The target is a YCII-related domain-containing protein from Bacillota, or possibly one domain of it: MKSPGKNSTPTSFRKASADMAQFIAFLTLSERMLAKKDWNDADETLVMEHFARLQRFAKQGKVIMAGRTQDDPPVGLVLFYAESLEDANDFIEDDPAVMGDVMRAVVRPYKVAVSNALLS

The starting binder is a nanobody: QVQLAESGGGLVQAGGSLRLSCAASGRTSRHRVKGWFRQAPGKERDFVAGIGRKEPGQYYADSVKGRFTITRDNYKNTLYLQMDSLKPEDTAVYYCKGKVNVSEEGEIVNVWGQGTLVTVSS

Folding the sequences together gives this model.
């Protein structure tokens, strides 16, 4: 793992993020999970670890926003910083829900055009 | 095409050990071997263990934690599963899973091996 740069502040991702690109991941249930009648403990654990990982990276500033649509089946959305599409794909591929074939992922370059500061 | 080949399965007595291997082959490949799954007779294919590419960390199904260890040799592009303290309920066909990026839009496509049978007798 590389050290944070000397130009880093306590929130190094935020400073570096001024120069990094944004990406959005669309997460959907995998074919295996769509065909499954009952989720087992392993599947549920992978989703719990997925959520915990997103929380950790949100605290670090890499994940800007994560959520899901409120319909059935839901689509998860993760907006985050990365250095390139390849790095963005690597980040999502390391997600336990993707690794464990609970979710499929498509990652696209993104640009937030309009936002507000309402989210708590 | 990219192919994954599992090996190391067999018949073993309860309490015994086996080491599974999964090697990637193919003419040109952006393949990354990432995890192990298993399918017991009459059941669905379920996650066993996975290993991150860039992040440190390994993930295990609760039923195998402390007994199985996943490792990867990045030079050989080979994934290993060390299975210790085997139980009859570990009997299954074991599959390795890799990922190949086959879309310019960044869609990640899974690649599966053909499987290796592990039988654990009482």
């Amino acid at each position: 793992m590389k050290s944070p740069g000397k130009n880093s502040t306590p929130t190094s991702f935020r400073k570096a993020s001024a120069d990094m690109a944004q990406f959005i991941a669309f997460l959907t249930l995998s074919e295996r999970m769509l065909a499954k009648k009952d989720w087992n403990d392993a599947d549920e654990t992978l989703v719990m670890e997925h959520f915990a990982r997103l929380q950790r990276f949100a605290k670090q500033g890499k994940v800007i926003m994560a959520g899901r649509t409120q319909d059935d089946p839901p689509v998860g959305l993760v907006l985050f910083y990365a250095e390139s599409l390849e790095d963005a794909n690597d980040f999502i591929e390391d997600d336990p829900a993707v690794m464990g074939d609970v979710m499929r992922a498509v990652v696209r370059p993104y640009k937030v055009a309009v936002s507000n500061a309402l989210l708590s | 095409q990219v192919q994954l080949a599992e090996s190391g399965g067999g018949l073993v007595q309860a309490g015994g050990s086996l080491r599974l291997s999964c090697a990637a082959s193919g003419r040109t490949s952006r393949h990354r071997v990432k995890g192990w799954f298993r399918q017991a007779p009459g059941k669905e294919r379920d996650f066993v263990a996975g290993i991150g590419r860039k992040e440190p960390g390994q993930y295990y199904a609760d039923s195998v934690k402390g007994r199985f260890t996943i490792t990867r040799d990045n030079y050989k592009n080979t994934l290993y599963l060390q299975m210790d303290s085997l139980k009859p309920e570990d009997t299954a066909v074991y599959y390795c899973k890799g990922k190949v990026n086959v879309s310019e839009e960044g869609e990640i496509v899974n690649v599966w091996g053909q499987g290796t049978l592990v039988t654990v007798s009482s």

Residues are numbered sequentially along each chain, not by an antibody scheme. None of these binders has been made or tested, so every structure and every effect on binding is a prediction.

The site is mostly helical. On the target, an acidic stretch containing E86, D87, D90, E93 and D94 runs into a less polar patch of P96, V98, M99 and G100. The binder meets the acids with K34 from CDR1 and R53 and K54 from CDR2, while its F37, F47 and Y59 lie against the less polar patch and its surroundings. In the binder's framework, D46 pairs with target R32 and K36. Both chains have an R32 and an R53, so target residues are always labelled as such.

My read on K54R is that it probably makes no real difference to predicted affinity. In CDR2, lysine and arginine both form salt bridges with target D87 and D90, and both hydrogen-bond through the backbone to target D94. One long, positive side chain seems to serve as well as the other, and the starting design remains the running best.

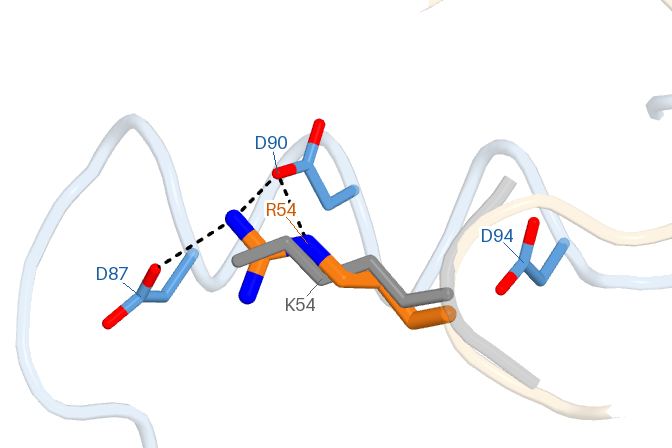
K54R is shown with the old side chain in gray, the new one in orange, and target D87, D90 and D94 in blue. Here and below, any dashes link polar atoms that lie close in one sampled model; a bond that most other predictions lack is treated as absent in the text.

Think of G52D as a large downgrade to predicted binding. This CDR2 glycine only grazes target D94 and M99, and the candidate with aspartate cannot be placed reliably on the target, so there are no new contacts to read. A plausible cause is the negative charge arriving beside target D94. The glycine stays.

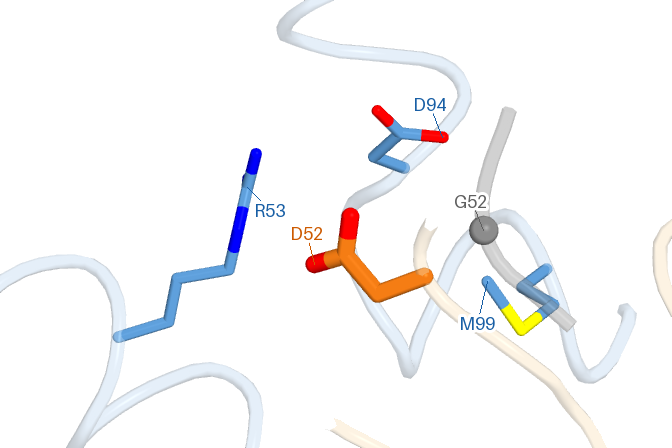
G52D is shown with target R53, D94 and M99.

Introduced into this binder, I51D is a predicted setback for binding. Isoleucine and aspartate both just brush target M99 from CDR2, so the contacts do not explain the loss. This position usually faces into a nanobody's core, where a charge could unsettle the base of the loop. The mutation is dropped.

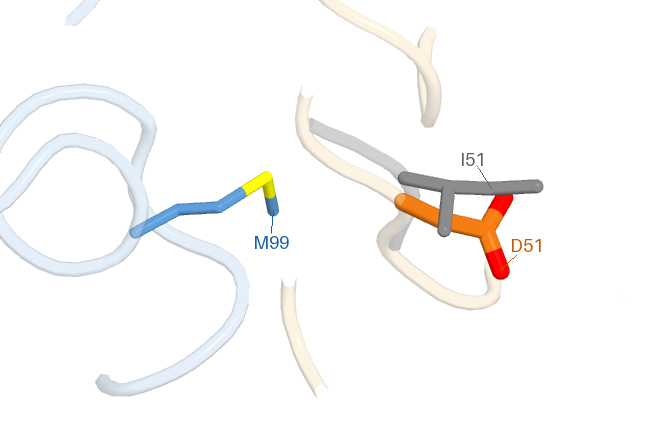
I51D is shown with target M99.

With I51W in place, the binder is predicted to underperform the running best by a wide margin. Tryptophan makes only glancing contact with target M99, as isoleucine does, and also skims target D94. Elsewhere, binder E44 gains a salt bridge to target K36 and binder I108 meets target N89, neither of which accounts for a loss. The large ring may fit poorly within the binder itself, and I51 is retained.

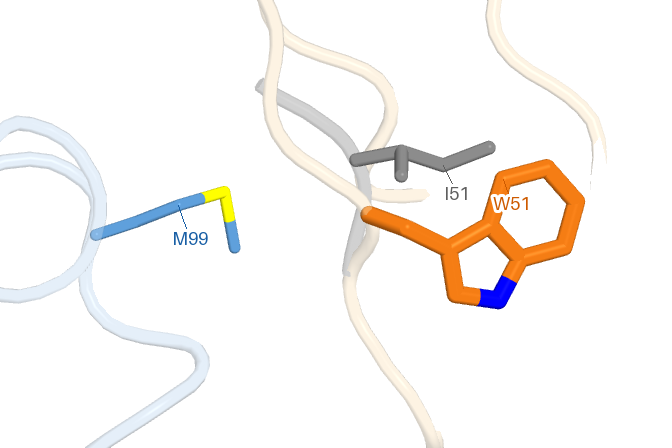
I51W is shown beside target M99.

Introduced into the running best, R53W produces a predicted gain in binding. This CDR2 position gives up its salt bridge to target D90 but keeps its backbone hydrogen bond to target D94. Meanwhile, binder K34 settles against target E93, and binder G106 pairs backbone to backbone with target V107. The benefit may therefore be indirect, coming from how the loops sit. The candidate with W53 becomes the running best.

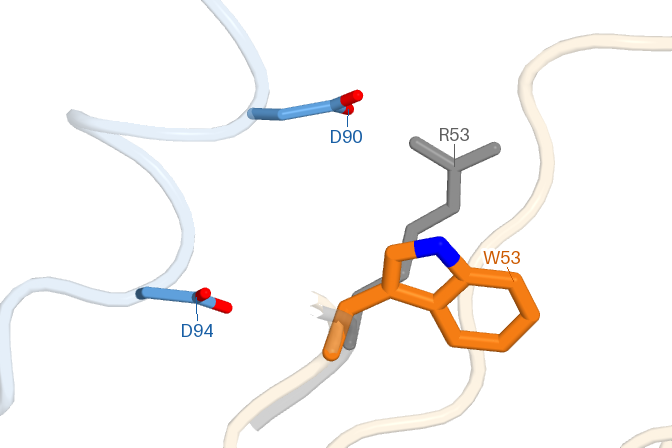
R53W is shown with target D90 and D94.

My read on E55T, G106A and I108K together is probably no real change in predicted affinity. In CDR2, T55 replaces the salt bridge to target R53 with a hydrogen bond and removes a negative charge near target D94. In CDR3, A106 loses the backbone pairing with target V107, while K108 keeps contact with target E93 but leaves target N89 and I92. Gains and losses may cancel, and none of these mutations is kept.

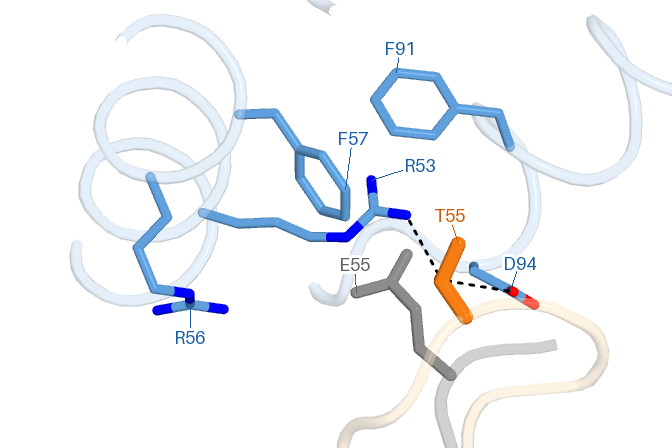
E55T is shown with target R53, R56, F57, F91 and D94.

Think of R30G as a neutral mutation for predicted binding. The CDR1 arginine forms a salt bridge with target E86, whereas glycine has no lasting contact with the target. A salt bridge can be worth little when water would solvate both charges anyway, which may be the case here. The running best keeps R30.

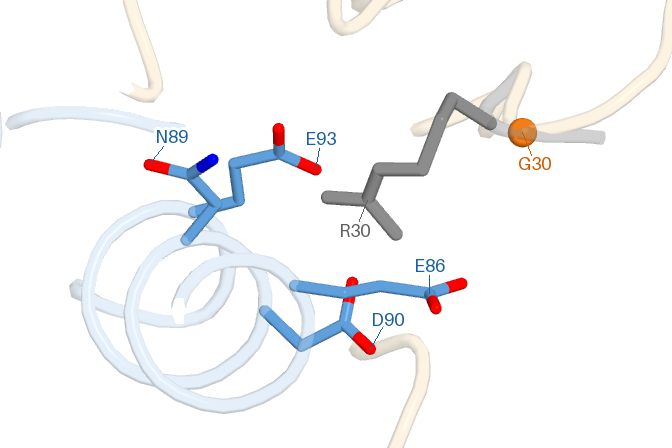
R30G is shown with target E86, N89, D90 and E93.

Introduced together, E55V, K97F and K99G are a major setback for predicted binding. V55 loses the salt bridge to target R53 and the packing against target F57. In CDR3, F97 rests on target M99 but lacks lysine's hydrogen bonds to the backbone of target V98 and M99, and G99 loses hold of target E93 and V98. Binder K34 also loses its salt bridge to target D94. The damage cannot be assigned to any one mutation, and all are discarded.

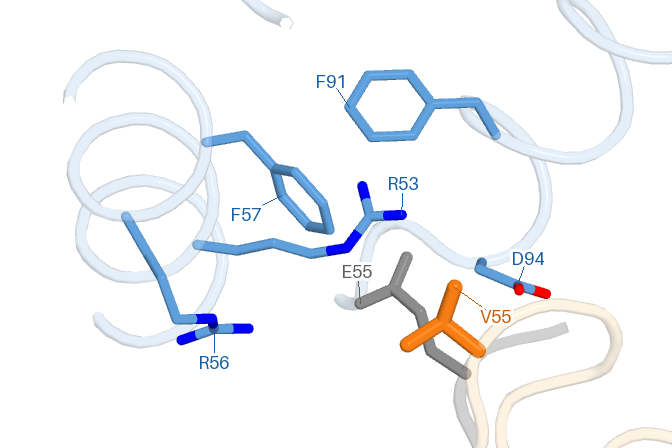
E55V is shown with target R53, R56, F57, F91 and D94.

With E55W in place, the binder is expected to match the running best. The salt bridge to target R53 goes, as does the like charge near target D94, and the ring spreads over target F57, K62, F91 and D94. Broader packing may offset the lost pairing, along with the framework's lost bonds to target R32. With no net advantage, E55 stays.

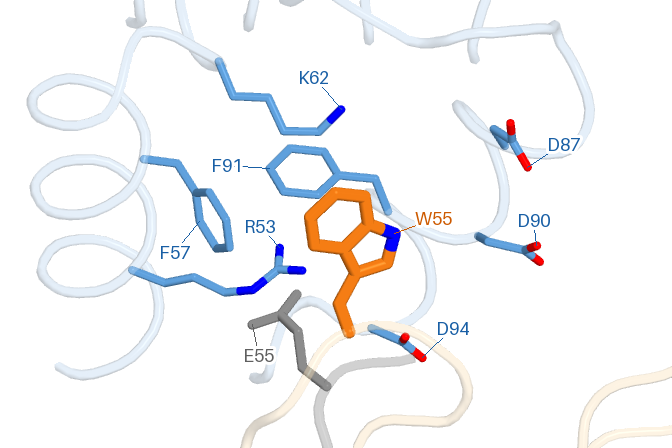
E55W is shown with target residues including R53, F57, K62, F91 and D94.

Introduced into the running best, K99Y produces a gain in modelled binding. The CDR3 lysine lies against target E93 and V98 and hydrogen-bonds to the latter's backbone. Tyrosine still lies against target E93 but hydrogen-bonds to target D90, which loses its salt bridge to binder K54. A broad, uncharged ring apparently suits this spot despite the surrounding acids. Y99 is carried forward with W53.

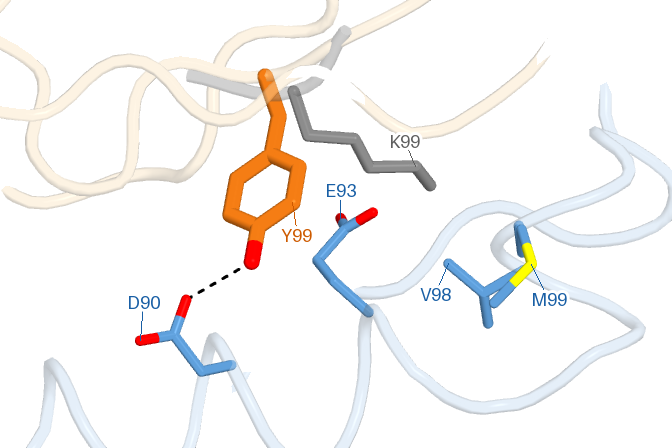
K99Y is shown with target D90, E93, V98 and M99.

I read R30M, I51L and Y99L as probably leaving predicted affinity where it is. M30 loses a faint contact with target E86, and L51 brushes target M99 just as isoleucine does. L99 cannot hydrogen-bond to target D90, but it fits against target E93 and V98, and binder K54 regains its salt bridge to target D90. This hints that packing matters at binder position 99, though the other mutations blur the comparison. The set is not adopted.

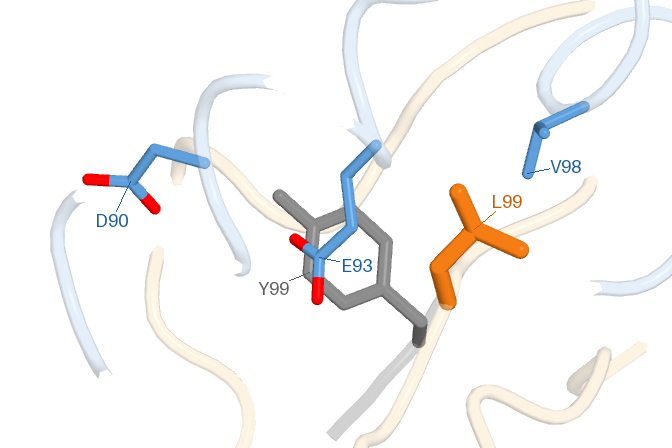
Y99L is shown with target D90, E93 and V98.

Think of Y59F as neutral for computed binding. With or without its hydroxyl, this CDR2 ring sits against target E49, P96 and M99, which suggests that the ring does the work. Proline and methionine both offer good surfaces to an aromatic side chain. Y59 remains.

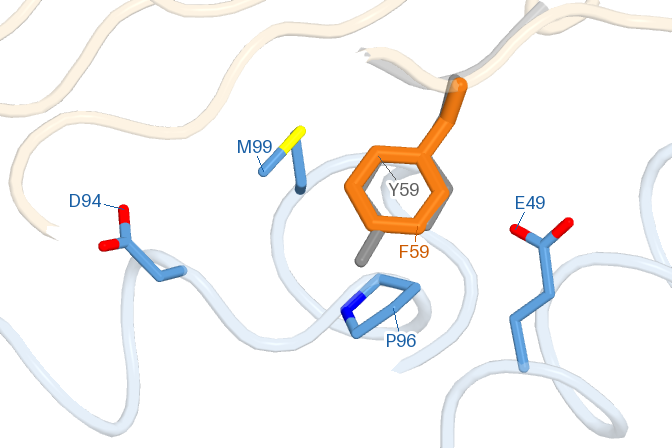
Y59F is shown with target E49, D94, P96 and M99.

Introduced into this binder, K34Y is predicted to be a neutral change for binding. The CDR1 lysine forms a salt bridge with target D94 and a hydrogen bond to the backbone of target E93. Tyrosine gives up the bridge, but hydrogen-bonds to target E93 and leans on both it and target M99. New salt bridges from binder R30 to target D90 and E93 may help compensate. The running best is unchanged.

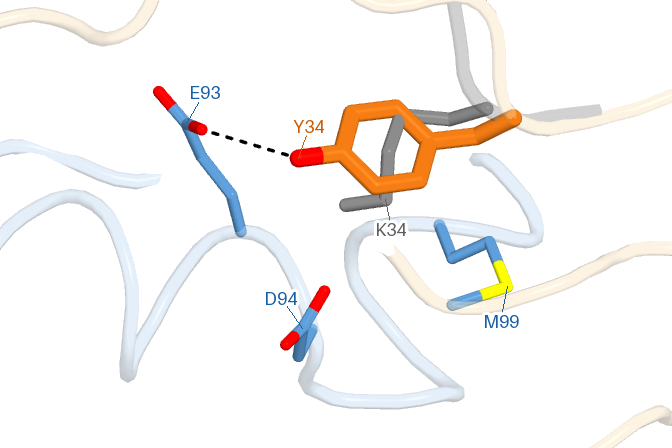
K34Y is shown with target E93, D94 and M99.

With G50L in place, the binder appears to match the running best in predicted binding. Where the CDR2 glycine hardly reaches target M99, leucine contacts target L46, M99 and G100. However, binder F47 loses target G100 and picks up target A42, so leucine may partly be taking over surface that a neighbour already covers. G50 is kept.

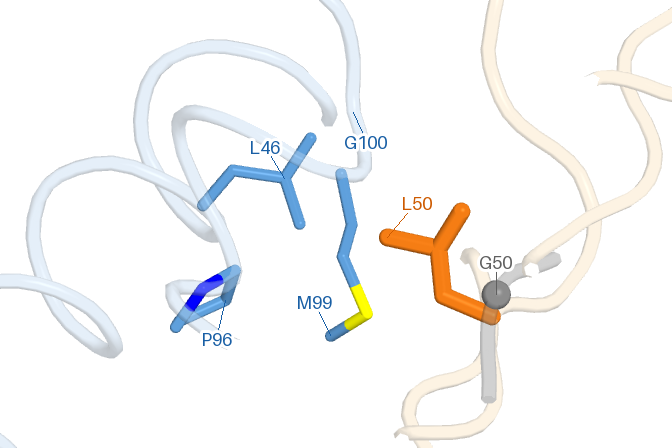
G50L is shown with target L46, P96, M99 and G100.

Introduced into the running best, R32H produces no net change in predicted binding. The binder's CDR1 arginine forms salt bridges with target E86 and D90, while histidine hydrogen-bonds to target E93 instead. Binder K54 pairs with target D90 again, so neighbouring basic residues may be able to cover for each other. The mutation is left out.

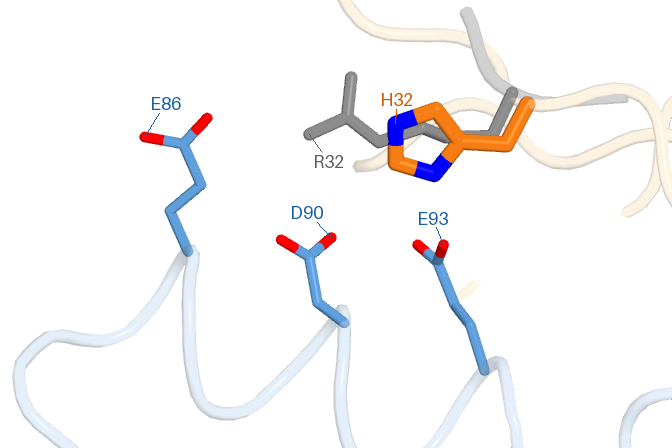
R32H is shown with target E86, D90 and E93.

My read on K34R, G50T and Y99A is a probable loss in predicted affinity. R34 forms salt bridges with target E93 and D94, and T50 rests against target M99, but A99 loses tyrosine's contacts with target D90 and E93. Binder R32 and E44 also lose salt bridges, to target E86 and K36 respectively. The small side chain at binder position 99 is a reasonable suspect, as in the candidate containing K99G, but neither candidate isolates it. These mutations are set aside.

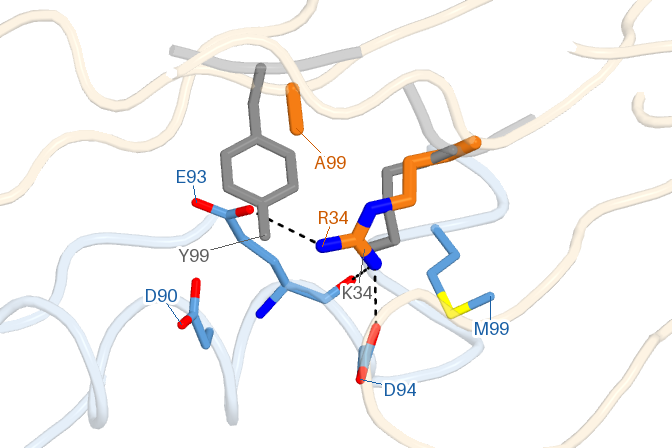
K34R and Y99A are shown with target D90, E93, D94 and M99.

Think of N101K as neither helping nor hurting predicted binding. The CDR3 asparagine hydrogen-bonds to target N89 and D90 and to the backbone of target E86. Lysine exchanges that network for a salt bridge with target E86. A complementary charge seems to be worth no more here than a well-placed neutral amide, and N101 stays.

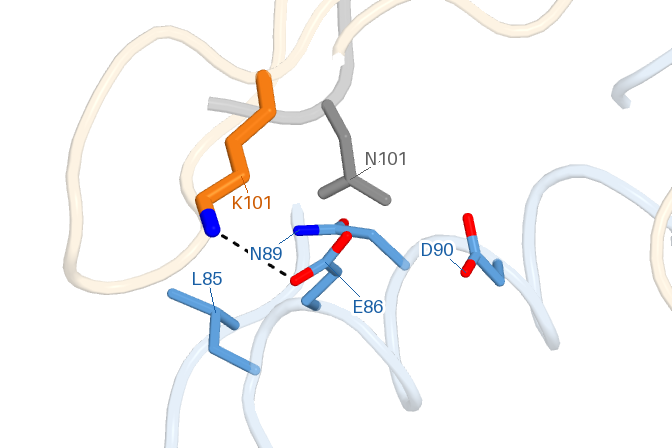
N101K is shown with target L85, E86, N89 and D90.

Introduced into this binder, K34N, G52S and I108V are a predicted improvement for binding. N34 gives up lysine's bonds to target E93 and D94 and only skims the surface. S52 fits against target D94, which glycine scarcely reaches, and V108 keeps isoleucine's contacts with target N89 and E93. Serine's closer fit, without the charge of aspartate, is one possible explanation, but no mutation here is tried alone. All three are carried forward.

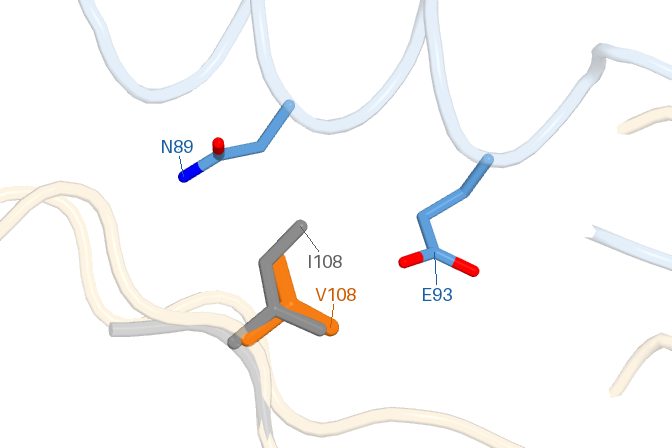
I108V is shown with target N89 and E93.

The best design overall carries K34N, G52S, R53W, K99Y and I108V, and is predicted to bind far better than the starting nanobody, with a confidently modelled interface.

Its sequence is: QVQLAESGGGLVQAGGSLRLSCAASGRTSRHRVNGWFRQAPGKERDFVAGISWKEPGQYYADSVKGRFTITRDNYKNTLYLQMDSLKPEDTAVYYCKGYVNVSEEGEVVNVWGQGTLVTVSS

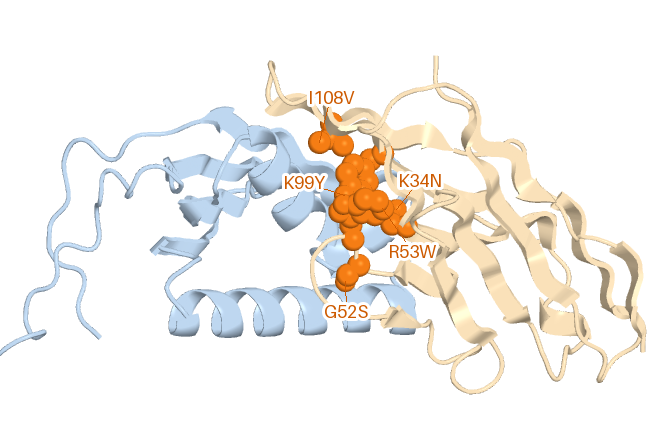
The whole final complex is shown with the target in pale blue, the binder in pale orange, and the side chains that differ from the start as orange spheres.

Against this target, the predictions favor a binder that covers the acidic helix with packing and hydrogen bonds as well as some positive charge. Binder R32 and K54 supply salt bridges to target E86, D87 and D90, and the backbone of binder positions 53 to 55 holds target D94. Aromatic residues are favored over the original basic ones at binder positions 53 and 99, with tryptophan against target D90 and tyrosine against target E93. Small, neutral S52 is favored as part of a set with N34 and V108, while binder position 101 accepts asparagine or lysine.

Around the less polar patch, the favored design keeps an aromatic ring at binder position 59, where the hydroxyl is optional. Its framework residues F37, F47 and D46 also sit in the interface, although they are never varied. Binder position 55 accepts either a glutamate that pairs with target R53 or a tryptophan that covers target F57 and F91.

The predictions argue against aspartate at binder position 52, against aspartate or tryptophan in place of the aliphatic residue at 51, and, less certainly, against a very small side chain at 99. They give no reason to add positive charge simply because the site is acidic: every step that improves predicted binding includes replacing a lysine or arginine with an uncharged residue.